Scientist: The target is an invasion associated locus B family protein from Rhodobacterales.

Target sequence: MLGLLLPQPARAEFTLIDRLGAWLFYTQRGVGASYAACQVVSCVDGTCGTGRGGRTQFSLYDARDGRGIFPEFIAPRRVPPGGLAKLNIAGREFVMKNTFPSPQFYLQVEDVSDAKAVLNRLVALERADRNAKFTVVDPFGTRFEFAARGVTGSLDRMVRRCTPRS

Starting minibinder sequence: MEVIDVELSIRKIYGLKGGVAFEVNVVVETDKETRQFSVYLEKPPDDDSKTIDIDELREKIVEVVKKNIKDPEEVLHKVEENLKEL

Predicted structure:
Amino acid sequence: MLGLLLPQPARAEFTLIDRLGAWLFYTQRGVGASYAACQVVSCVDGTCGTGRGGRTQFSLYDARDGRGIFPEFIAPRRVPPGGLAKLNIAGREFVMKNTFPSPQFYLQVEDVSDAKAVLNRLVALERADRNAKFTVVDPFGTRFEFAARGVTGSLDRMVRRCTPRS
Amino acid sequence: MEVIDVELSIRKIYGLKGGVAFEVNVVVETDKETRQFSVYLEKPPDDDSKTIDIDELREKIVEVVKKNIKDPEEVLHKVEENLKEL
Repeated sequence: MLGLLLPQPARAEFTLIDRLGAWLFYTQRGVGASYAACQVVSCVDGTCGTGRGGRTQFSLYDARDGRGIFPEFIAPRRVPPGGLAKLNIAGREFVMKNTFPSPQFYLQVEDVSDAKAVLNRLVALERADRNAKFTVVDPFGTRFEFAARGVTGSLDRMVRRCTPRS
Repeated sequence: MEVIDVELSIRKIYGLKGGVAFEVNVVVETDKETRQFSVYLEKPPDDDSKTIDIDELREKIVEVVKKNIKDPEEVLHKVEENLKEL
């Protein structure tokens, strides 16, 4: 147990700690890290970031930077700057964008009001039909489908389990 | 464990001191699992450029990979290939 006497370094790795319906709950372990983030991930057909290049996912991400939880889509290949994906939840469409000046996998909802609207709409979708799905059309026209089941519990867990930064 | 792929991707976030920070995600795909590590590059509060110091980024990725991956050499080689694309 001598290692417990040393300062514990912040861990930068996302570790899977739970599964809630169709959502995988990840956190960075490490109390006191400058950027200890949390995310919950809904994967295409139940396949997320596995050893076969299954990168495509929809995430609810909290960088713990004071802006709250932001929806993200991770595209199957890099998206050019300004590339748009269309998120559709129960008929309402939201824009997700690569705002970086180089090709990136991550497309994000850009502002807090849209992020909140997405979260509220996902919760409402699950409440109305626990087996309901929502979609993203990527900038290349490919449609991906995700399950809403577990999103409410996942958001509750993010709020309770993601320790504030010190 | 066989390393299949390593990819870097960047998201803009807000730093704890205000201003802009970049979270760079290092995704390591192996024959057994996919692992994701994050490193952070902060900008001064009034600097909203998207310029990245590649040498600083390399140093941080090397540190996190060596801390967390038992045989890091192949991962670090592929990281260097990715850094050339940034």

Colleague: The structures, and every verdict on whether an edit strengthens, weakens or preserves binding, are computed rather than measured.

Scientist: What does A21L do, in the binder's second strand?

Colleague: It comes out behind in the prediction, so the starting sequence remains the working design. A21 only grazes the target's Y35, and the mutant cannot be placed reliably on the target. Leucine may be too bulky here, but there are no new contacts to confirm that.

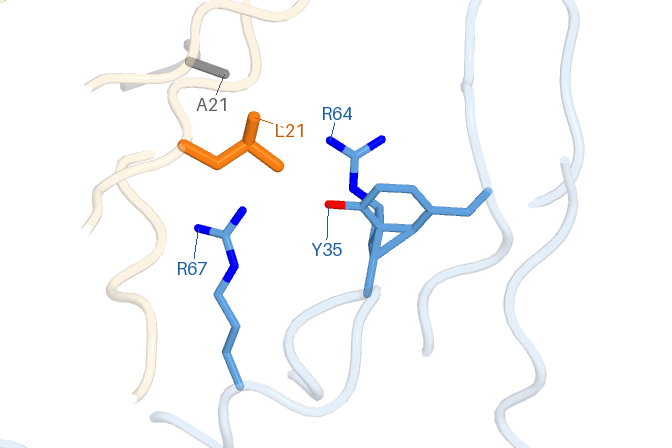
Binder edit A21L, with the old side chain in gray, the new one in orange, and target residues Y35, R64 and R67 in blue. Throughout, dashed lines are the polar contacts of just the one model drawn; the text goes by what most predictions agree on, which may be fewer bonds.

Scientist: And Y14K, in the first strand?

Colleague: The prediction puts it ahead, and it becomes the working design. Y14 lies against the target's D65 and R67, with a hydrogen bond from its backbone to D65. K14 lies against target R64 and D65, where a positive charge may suit the aspartate. Contacts also change elsewhere, with binder R11 and Q36 both gaining hydrogen bonds to target Q39, so the benefit may not be purely local.

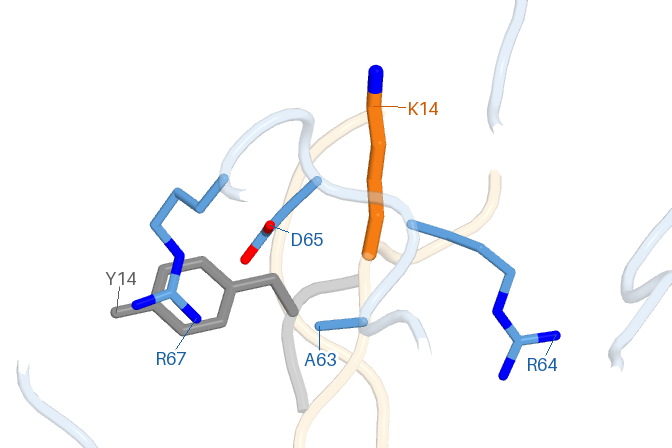
Y14K beside target residues A63, R64, D65 and R67.

Scientist: What about I13V, next door?

Colleague: That mutant comes out about level, so I13 stays. Isoleucine rests on the target's Y35, while the shorter valine meets target A63. One small hydrophobic contact seems to substitute for another.

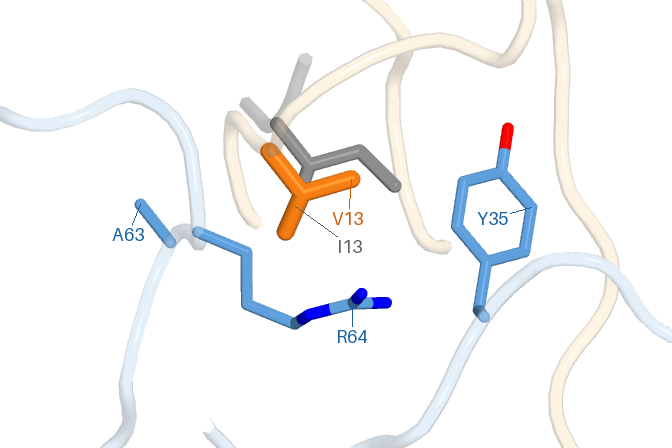
I13V with target residues Y35, A63 and R64.

Scientist: How does R35K fare, in the third strand?

Colleague: It falls far behind in the prediction and is dropped. R35 presses against the target's E13 and forms a salt bridge with it, whereas the mutant has no dependable bound arrangement. Lysine keeps the charge, so the site probably relies on arginine's reach or its broad, flat guanidinium group.

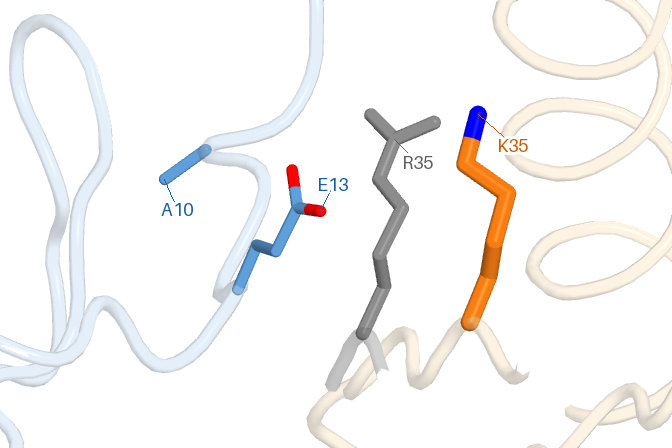
R35K near target residues A10 and E13.

Scientist: And T34G, just before it?

Colleague: The prediction is essentially unchanged, and the working design keeps T34. Threonine hydrogen-bonds to the backbone of target G49, while glycine makes no lasting contact. That bond appears to be dispensable.

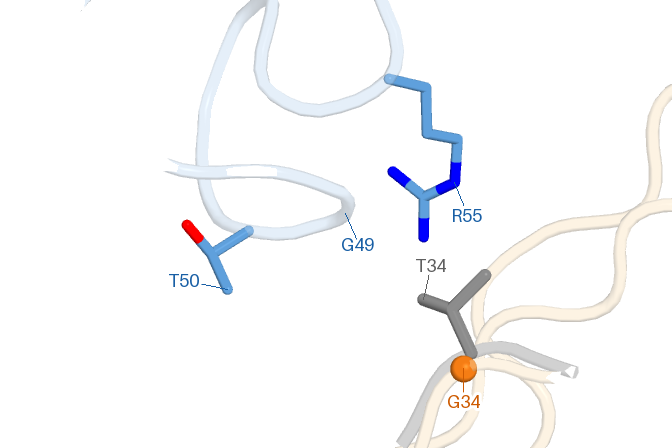
T34G with target residues G49, T50 and R55.

Scientist: What happens with R11Q in the first strand together with E85D in the second helix?

Colleague: The pair comes out far behind, and neither edit is kept. R11 forms a salt bridge with the target's E72, hydrogen-bonds to its Q39 and leans on its Y61, while E85 touches target R78. The mutant's position on the target is uncertain. Losing the well-connected arginine is a plausible cause, but shortening the acid could matter too, and the two effects cannot be separated.

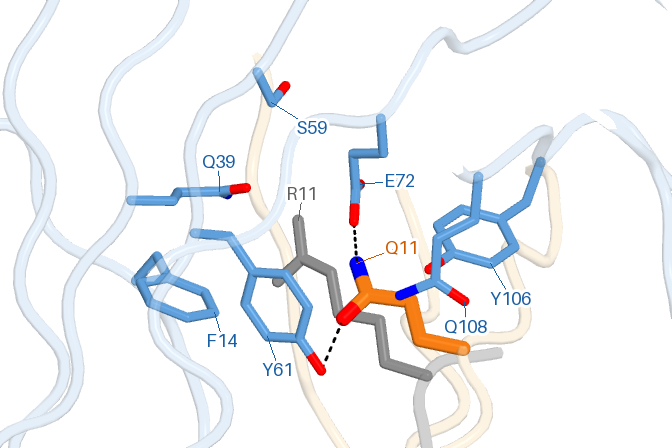
R11Q among target residues including Q39, Y61, E72 and Y106.

Scientist: What does Q36M do, in the third strand?

Colleague: It moves ahead in the prediction and joins K14 in the working design. Both residues pair backbone to backbone with the target's F14 and lie against it. Methionine gives up glutamine's hydrogen bond to target Q39, but fits against both Q39 and target Y26. A flexible, nonpolar side chain likely suits this aromatic patch. Binder F37 and V64 also gain contact with target A12.

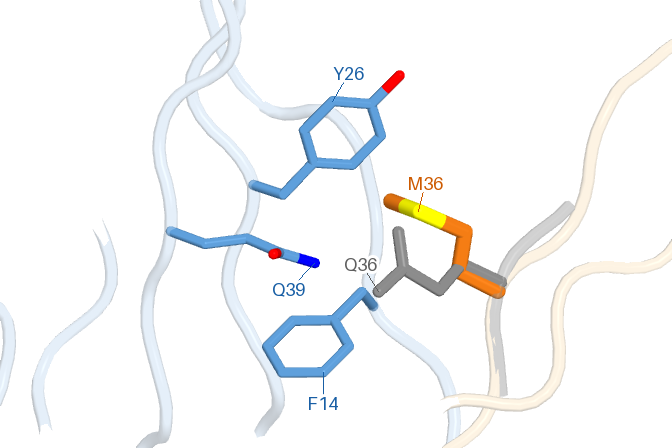
Q36M beside target residues F14, Y26 and Q39.

Scientist: And E7F, in the first strand?

Colleague: This mutant comes out far ahead and is carried forward. E7 touches the target's G53 and F105. F7 keeps F105 and adds target I74 and R55, while binder D5 gains a salt bridge to R55. The ring probably covers the hydrophobic surface and the arginine's flank better than a carboxylate can, leaving D5 to pair with the charge.

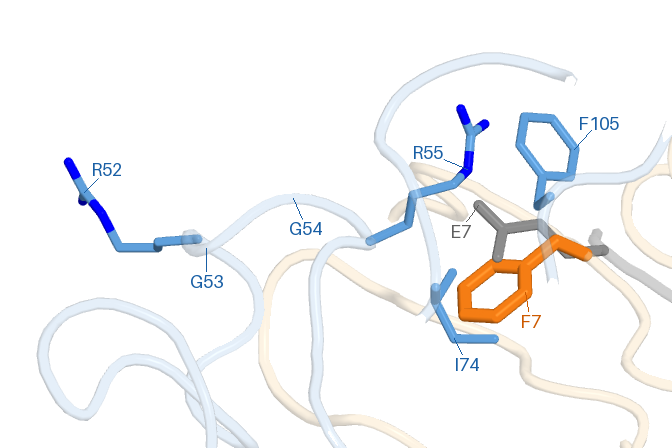
E7F with target residues including G53, R55, I74 and F105.

Scientist: What about I4L, near the start of that strand?

Colleague: It is roughly a tie, so I4 remains. Either side chain only brushes the target's G51, which presumably leaves little for a change in branching to affect.

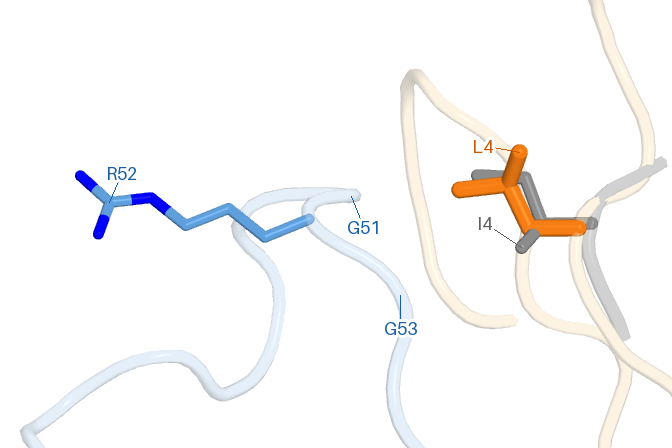
I4L near target residues G51, R52 and G53.

Scientist: How does the loop edit K50L turn out?

Colleague: About even in the prediction, leaving the working design as it is. K50 lies along the target's T99 and F100, hydrogen-bonds to T99 and forms a salt bridge with target E110. Leucine merely skims target T99, F100 and P101. The lysine's bonds may be worth little, or new ones from the backbones of binder K12 and K14 to target R67 and D65 may compensate.

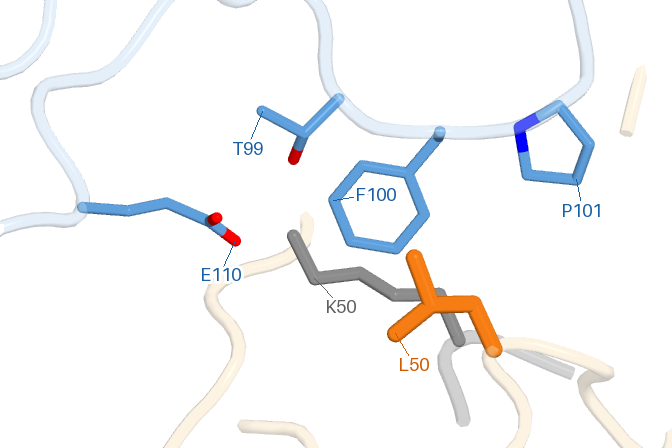
K50L with target residues T99, F100, P101 and E110.

Scientist: And S38A, in the third strand?

Colleague: It lands neither ahead nor behind, and S38 stays. Alanine loses serine's hydrogen bond to the target's Q28, but touches its F14 and preserves the backbone pairing with its A12. That pairing may matter more than the hydroxyl.

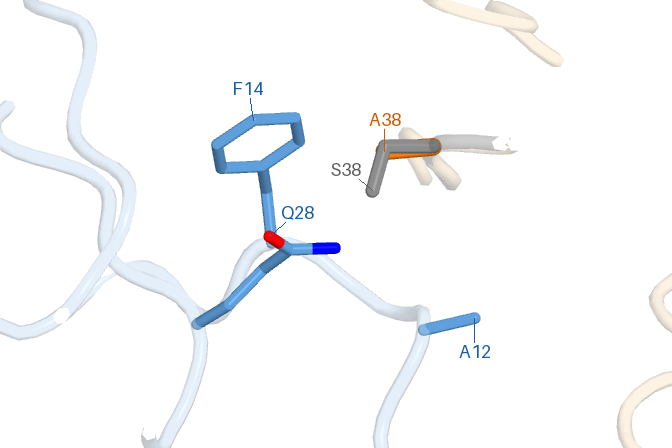
S38A beside target residues A12, F14 and Q28.

Scientist: Back in the first strand, what does I13M give?

Colleague: Much the same prediction, so it is not adopted. In the current working design, I13 contacts the target's A63 and R165, and methionine moves over to its R64 and D65. Taken with valine, this suggests that the position tolerates several nonpolar shapes.

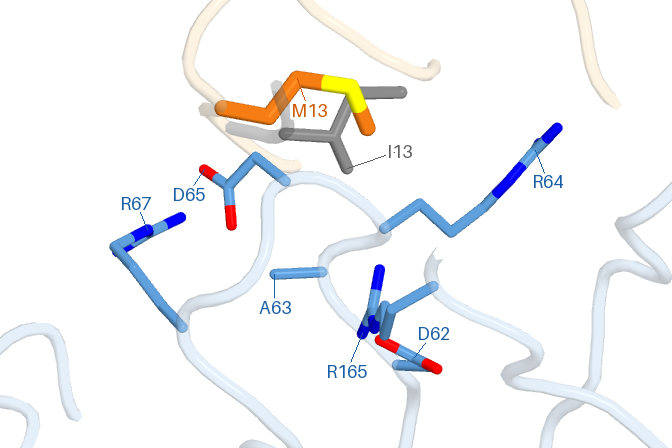
I13M among target residues including A63, R64, D65 and R165.

Scientist: What about K50L combined with E85F in the second helix?

Colleague: Together they come out ahead, and both enter the working design. F85 rests on the target's R78, as E85 does, and its backbone now hydrogen-bonds to target S102 and Q104. L50 gives up the lysine's bonds and hardly reaches target T99, while binder K12 takes over the salt bridge to target E110. Since K50L alone is level, E85F probably supplies the gain, perhaps by seating the helix end against the target. It never appears alone, though, so it may depend on L50.

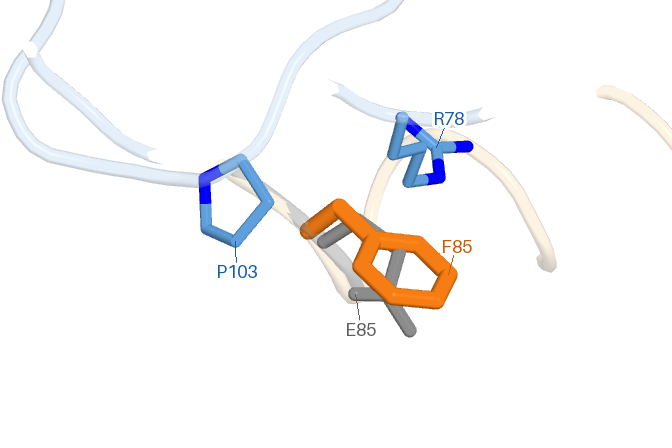
E85F with target residues R78 and P103.

Scientist: How does S9F do, in the first strand?

Colleague: The prediction places it behind, so S9 is retained. Serine hydrogen-bonds to the target's E72 and touches its Y106. Phenylalanine contacts target I74 and Y106 but cannot make that bond, and the binder shifts. The backbones of binder I10 and K12 lose their hydrogen bonds to target Q108 and R67, suggesting that the ring pushes the strand out of place.

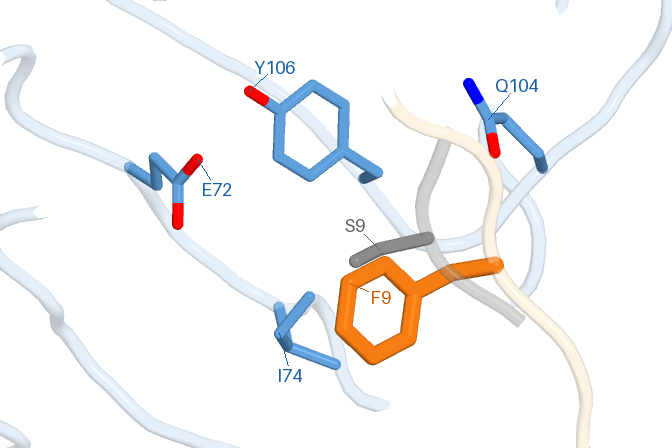
S9F near target residues E72, I74, Q104 and Y106.

Scientist: And M36R, in the third strand?

Colleague: It comes out about level, and M36 stays. Arginine keeps the backbone pairing with the target's F14 and the contact with its Y26. It trades methionine's packing against target F14 and Q39 for contact with V41 and hydrogen bonds to Y26 and Q57, also on the target. So the position need not be nonpolar. Reaching Y26, which glutamine does not do, may be what counts.

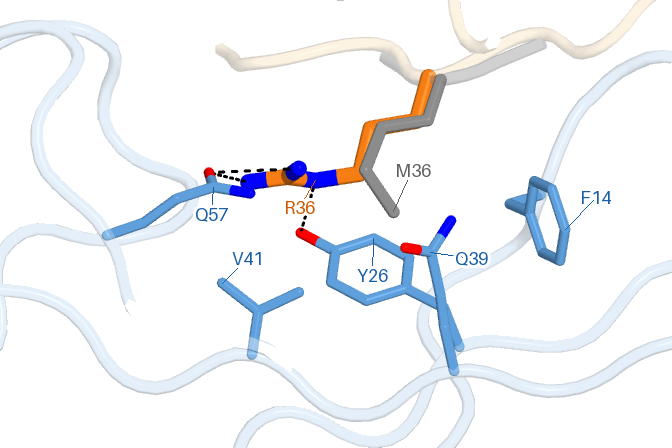
M36R with target residues F14, Y26, Q39, V41 and Q57.

Scientist: Which design is best overall?

Colleague: The one carrying E7F, Y14K, Q36M, K50L and E85F. It comes out far ahead of the start in the prediction, with a confidently modelled interface.

Its sequence: MEVIDVFLSIRKIKGLKGGVAFEVNVVVETDKETRMFSVYLEKPPDDDSLTIDIDELREKIVEVVKKNIKDPEEVLHKVEENLKFL

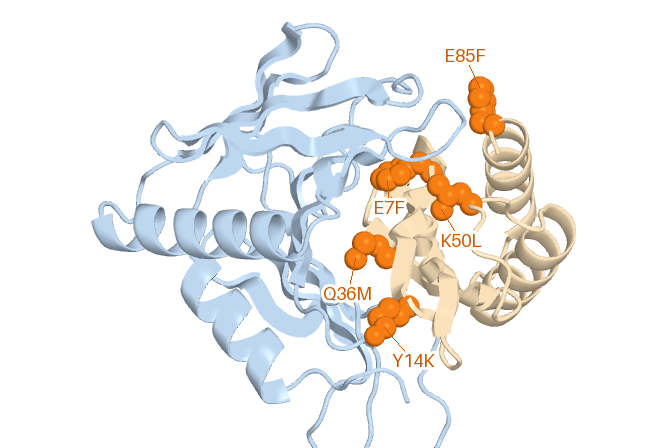
The whole final complex, with the target in pale blue, the binder in pale orange, and side chains that differ from the start as orange spheres.

Scientist: So what does this target want from a binder?

Colleague: The predictions favor an interface carried mainly by the binder's first and third strands. On the first, they most clearly favor an aromatic ring at position 7, against target R55, I74 and F105. They also prefer a small polar residue at 9, by target E72, and lysine over tyrosine at 14, by target D65. Arginine at 11 is probably worth keeping, although that evidence comes from a paired edit.

On the third strand, they favor arginine at 35 for target E13 and a long side chain at 36 that reaches target Y26, with the backbone paired to target A12 and F14. In the second helix, they favor phenylalanine at 85 against target R78, at least alongside binder L50.

Binder positions 4, 13, 34, 38 and 50 tolerate the substitutions tried. For predicted binding, the things to avoid are extra bulk at 9 or 21, lysine in place of R35, and the combination of R11Q with E85D.